Shaping a nanobody interface on a Ruminococcus cytidine deaminase family protein

The target is a cytidine deaminase family protein from Ruminococcus, or possibly one domain of it. The site considered here combines a helical face near the N terminus with neighbouring strands and loops.

Target sequence: MDKEWEKLYVEACRLQGEKKLSKYMKVGSVAAAILTTNGNIYSGVSLANSCAVGLCAERNAIGTMLTNGETEISRIIAVKDNGRIINPCGVCQECMCQLGAYSKNIKIMMSNHEVRTLSELINEWWGNQSDE

Starting nanobody sequence: QVQLVEYGGGSVQAGGYLRLSCVASGSGGRFLLGGWYRQAPGKERELVASINIVDSTYYADSVKGRFTISRDNAKNTVYLQMNSLKPEDTAVYYCAALWSIEDDTYYWGQGTQVTVSS

Binding has not been measured, and every structure and outcome described is a computational prediction. Residues are numbered sequentially along each chain, without an antibody scheme.

Initially, binder Leu32, Ile53, Val54 and Ile101 cover the target helix from Tyr9 to Arg14, while Ser50, Asn52 and Ser56 of CDR2 hydrogen-bond to target Asn82. Each mutant is built from and compared with the incumbent, the best design so far. All changes are to the binder.

The S56R mutant scores level with the starting design. Serine bonds to target Asn82 through both side chain and backbone. Arginine keeps the backbone bond and reaches the main chain of target Cys13 and Gln16 instead, apparently an even trade. The change is not retained.

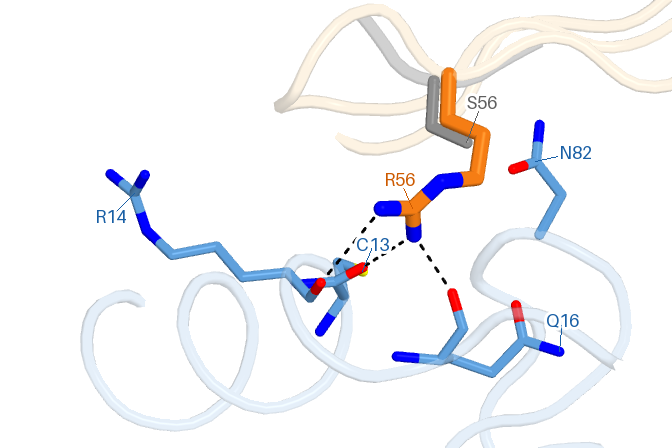
S56R near target Cys13, Gln16 and Asn82, with the old side chain gray, the new one orange and target residues blue. These views use one predicted model apiece and draw its polar contacts as dashes; the text follows the consensus of the predictions, so the two can differ.

L33I, in CDR1, scores far below the incumbent. Leucine rests against target Gly83, whereas with isoleucine the nanobody cannot be placed reliably. Branching close to the backbone may be hard to accommodate in this version of the interface.

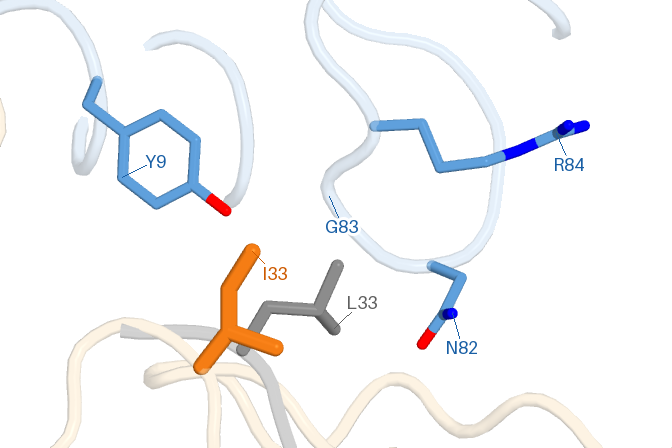
L33I beside target Asn82, Gly83 and Arg84.

S56R+E102Y scores above the incumbent and replaces it. Arg56 bonds to the backbone of target Cys13, Arg14 and Gln16. In CDR3, Glu102 holds a negative charge near target Asp2; tyrosine removes that charge, bonds to the Asp2 backbone and lies against target Trp5. Binder Ser100 and Ile101 also gain backbone bonds to target His113. Since S56R alone is neutral, the tyrosine probably supplies the gain, perhaps with help from the arginine.

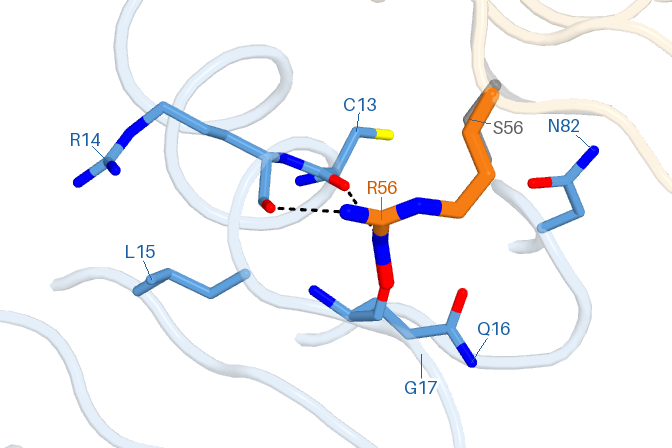
S56R with target Cys13 through Gly17 and Asn82.

With R56P+Y102R, the design scores far below the incumbent. No dependable pose remains to show what replaces the contacts of Arg56 and Tyr102. Proline cannot donate hydrogen bonds and constrains the backbone, while arginine may suit target Trp5 less well than an aromatic ring does. Either change could be responsible.

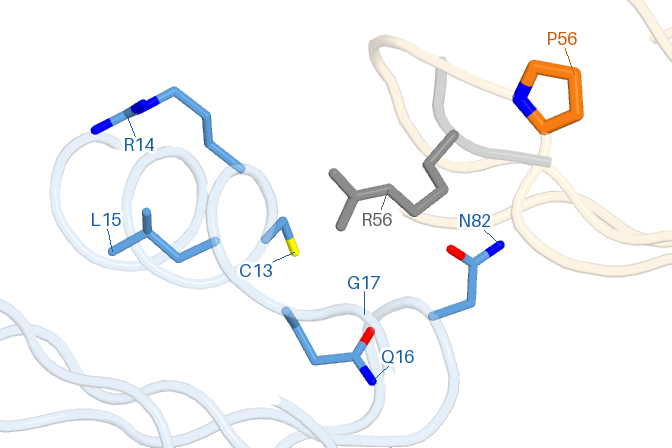
R56P laid onto the earlier design's pose, near target Cys13 through Gly17 and Asn82.

L33I, now made alongside Arg56 and Tyr102, scores above the incumbent and is carried forward. Here leucine contacts target Asn82, and isoleucine shifts to Gly83. Binder Asn52 and Arg56 lose their bonds to the backbone of target Asn82 and Cys13, respectively, so the contacts do not readily explain the gain. The effect of this change evidently depends on the surrounding sequence.

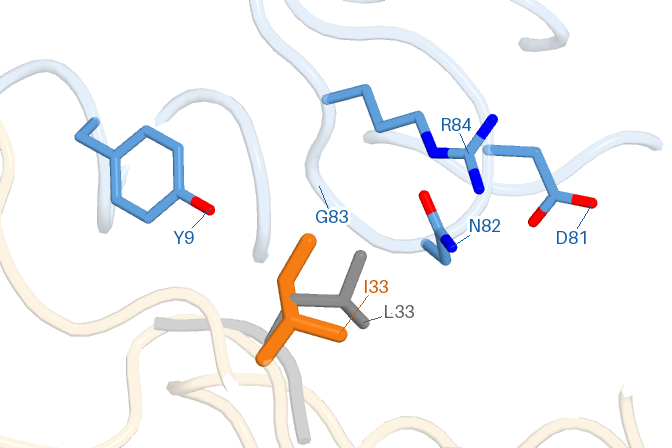
L33I with target Tyr9 and Asp81 through Arg84.

The L32Y+S100H+D104Q mutant scores far below the incumbent. Position 32 still meets target Tyr9, but His100 loses serine's backbone bond to target His113 and finds no stable partner. Gln104 exchanges aspartate's contact with target Asn112 and His113 for a hydrogen bond to Glu114, and binder Tyr102 loses its bond to target Asp2. A loosened CDR3 is a plausible cause, although no single change is isolated.

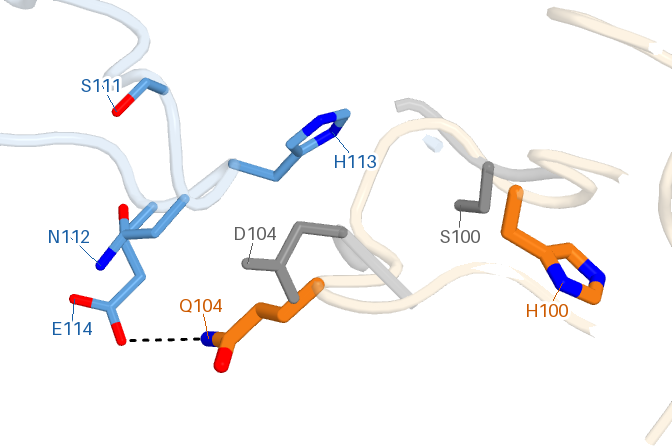
D104Q and S100H opposite target Ser111 through Glu114.

D103G+Y106W scores below the incumbent. Asp103 makes a backbone bond to target His113, whereas glycine only grazes Asn112 and His113, and binder Asp104 loses contact with both. Neither aromatic residue at 106 engages the target consistently. Glycine's flexibility may unsettle this stretch of CDR3, though the tryptophan could also contribute.

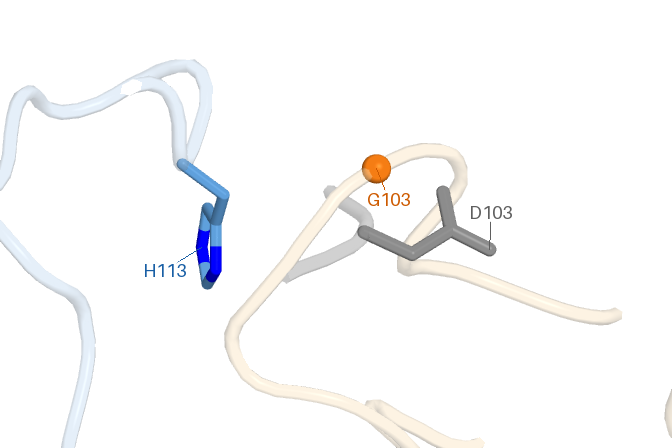
D103G next to target His113.

L98R scores far below the incumbent. Leucine, near the start of CDR3, sits against target His113, and the arginine mutant yields no trustworthy complex. A long, positive side chain may fit poorly here, particularly with target Arg84 nearby.

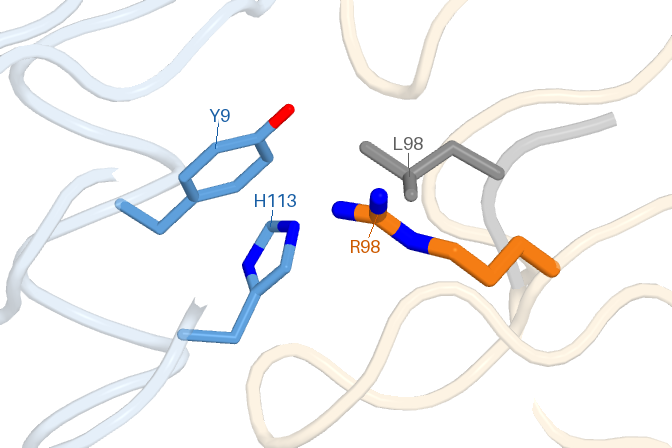
L98R with target Tyr9 and His113.

Y106E scores above the incumbent and takes its place. Where tyrosine has no lasting contact, glutamate forms a salt bridge with target Arg84, so complementary charge is the likely benefit. Binder Ile33 also gains contact with that arginine, binder Asn52 recovers its bond to the target Asn82 backbone, and binder Ile101 meets target Met109.

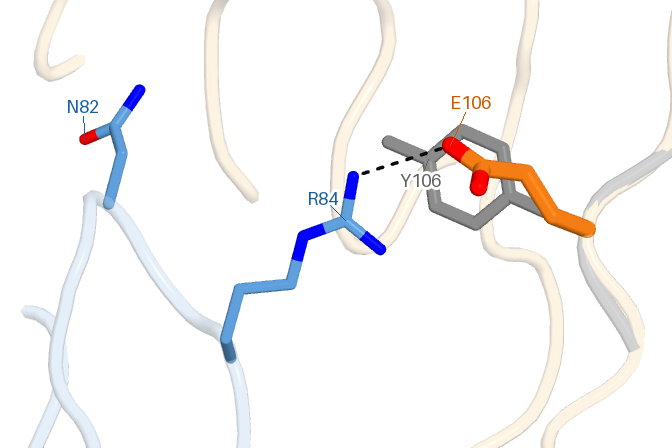
Y106E near target Asn82 and Arg84.

L32I+Y58L scores about the same as the incumbent, which stays. Isoleucine contacts target Tyr9 as leucine does, and Leu58 in CDR2 settles against target Asn82, which tyrosine only brushes. Elsewhere, gains and losses seem to cancel: binder Ser50 gains a backbone bond to target Asn82, for example, while binder Asn52 loses its bond to that residue's main chain.

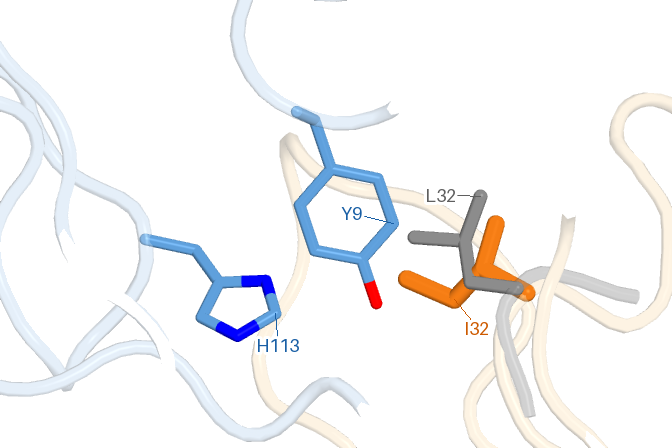
L32I with target Tyr9 and His113.

L98Q scores on a par with the incumbent and is set aside. Leucine's contact with target His113 gives way to a hydrogen bond from glutamine to target Arg84. The position thus tolerates a neutral polar residue, suggesting that arginine's difficulty is its charge or length.

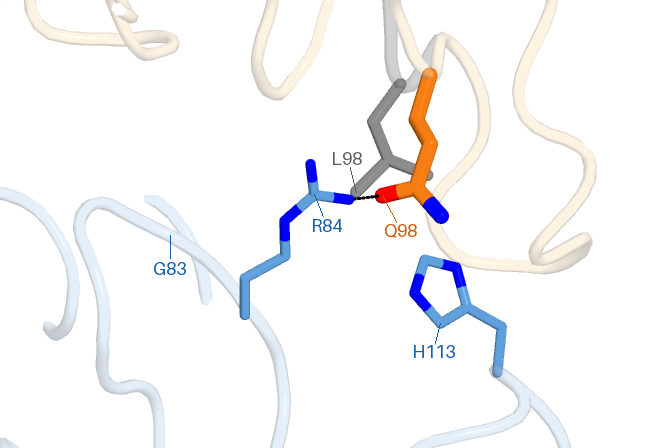
L98Q among target Gly83, Arg84 and His113.

Combined as L32I+Y58L+L98Q, these changes score above the incumbent, and all are kept. Ile32 stays on target Tyr9, Leu58 lies against target Asp81 and Asn82, and Gln98 only skims target Arg84 and His113. The salt bridge from binder Arg30 to target Glu6 disappears, while binder Ile33 now spans target Asn82 to Arg84. A closer fit around that segment may explain why changes that are neutral apart help together.

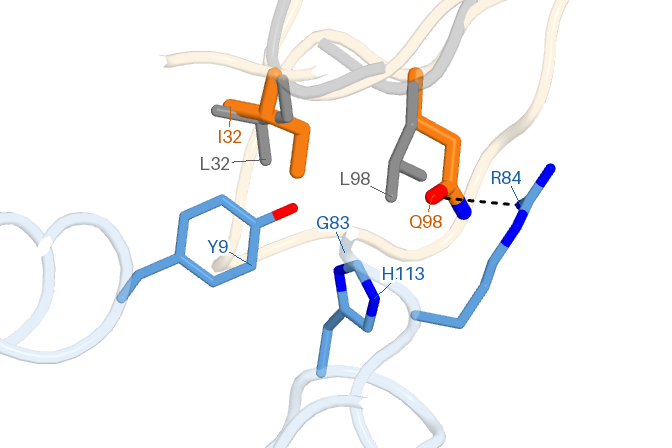
L32I and L98Q with target Tyr9, Gly83, Arg84 and His113.

The reversion I33L scores level with the incumbent, so isoleucine remains. Leucine keeps contact with target Arg84 but leaves Asn82 and Gly83, a loss perhaps offset by the returning bond from binder Asn52 to the target Asn82 backbone. Neither isomer is preferred in every background.

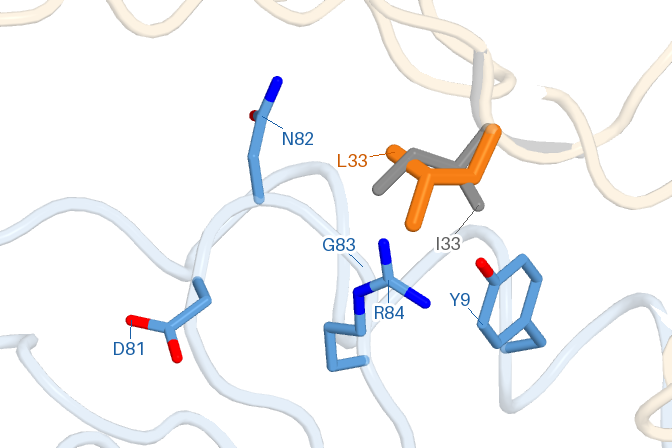
I33L beside target Tyr9 and Asp81 through Arg84.

I32L+I33L+Y102E scores below the incumbent. Leu32 still contacts target Tyr9, and Leu33 again keeps only target Arg84. Glu102 bonds to the backbone of target Met1 and Asp2 but gives up tyrosine's contact with Trp5 and Met109. Lost aromatic packing and an acid near target Asp2 would agree with the earlier result at 102, although the accompanying reversions may share the cost.

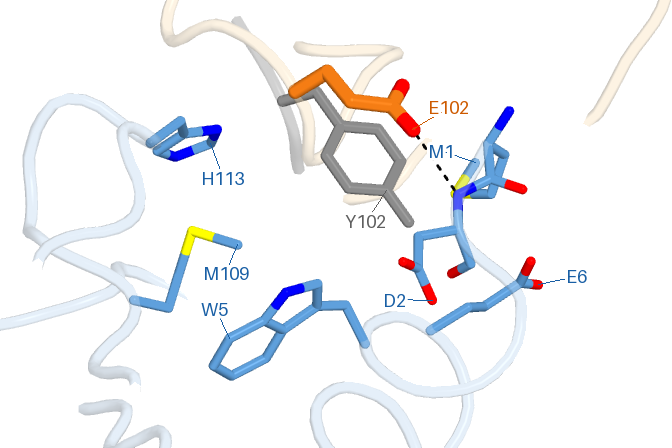
Y102E with target Met1, Asp2, Trp5 and Met109.

The CDR2 mutant I53H scores far below the incumbent. Isoleucine covers Tyr9, Val10 and Cys13 on the target helix. Histidine loses Val10, and binder Val54 and Arg56 no longer press against target Cys13 and Arg14, respectively. Despite some new contacts elsewhere, a flat, polar ring appears ill suited to this hydrophobic patch.

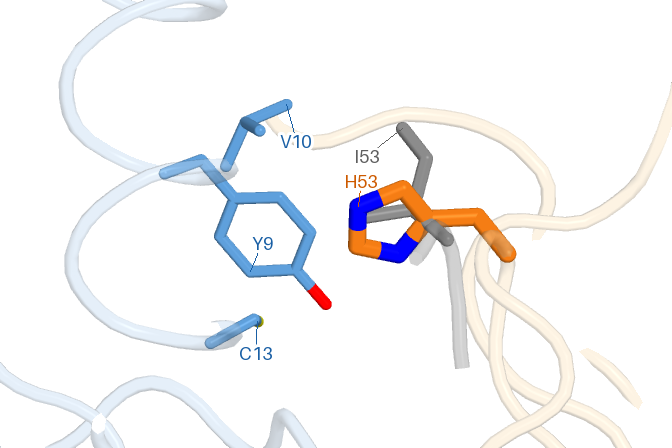
I53H against target Tyr9, Val10 and Cys13.

I51D scores far below the incumbent. Isoleucine makes only glancing contact with target Asn82, yet aspartate leaves the complex without a credible arrangement. Direct contacts do not explain this. The position usually faces a nanobody's core, where a charge could disturb the support for CDR2.

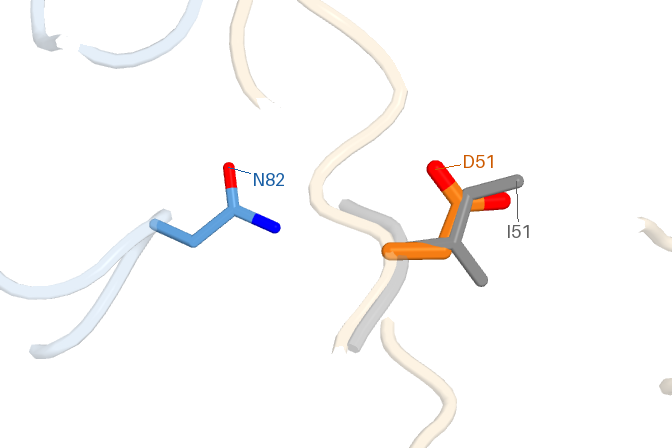
I51D laid onto the earlier design's pose, near target Asn82.

The best design overall carries L32I+L33I+S56R+Y58L+L98Q+E102Y+Y106E. It scores far above the starting nanobody, and its interface is predicted with confidence.

Final sequence: QVQLVEYGGGSVQAGGYLRLSCVASGSGGRFIIGGWYRQAPGKERELVASINIVDRTLYADSVKGRFTISRDNAKNTVYLQMNSLKPEDTAVYYCAAQWSIYDDTEYWGQGTQVTVSS

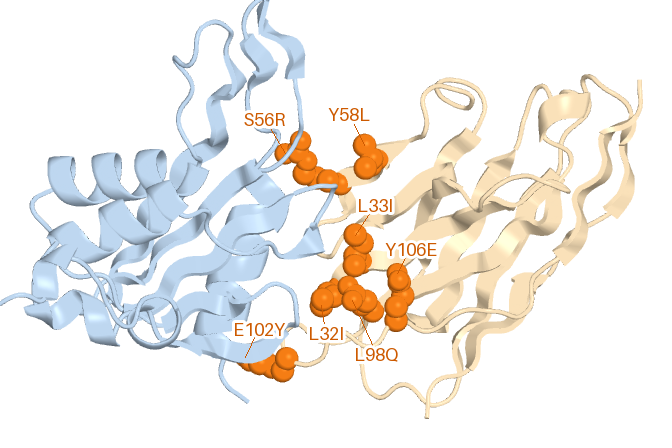
The whole final complex, with the target pale blue, the binder pale orange and side chains that differ from the start as orange spheres.

Against the target helix, the predictions favor aliphatic side chains at binder positions 32, 53, 54 and 101, with the clearest evidence for Ile53. They also favor tyrosine at binder 102 beside target Trp5 and Met109, and an acid at binder 106 opposite target Arg84. Around target Asn82, the preferred binder offers hydrogen bonds from Ser50, Asn52 and the Arg56 backbone, flanked by aliphatic residues at 33 and 58. Its CDR3 holds target His113 through backbone bonds from positions 100, 101 and 103.

The predictions disfavor aspartate at binder 51, histidine at 53 and arginine at 98. Less certainly, because they occur only in combinations, they also argue against proline at 56, a charged residue at 102 and changes that draw CDR3 away from target His113. The finer choices at binder 32, 33, 58 and 98 are best judged together, since their modelled value depends on the rest of the interface.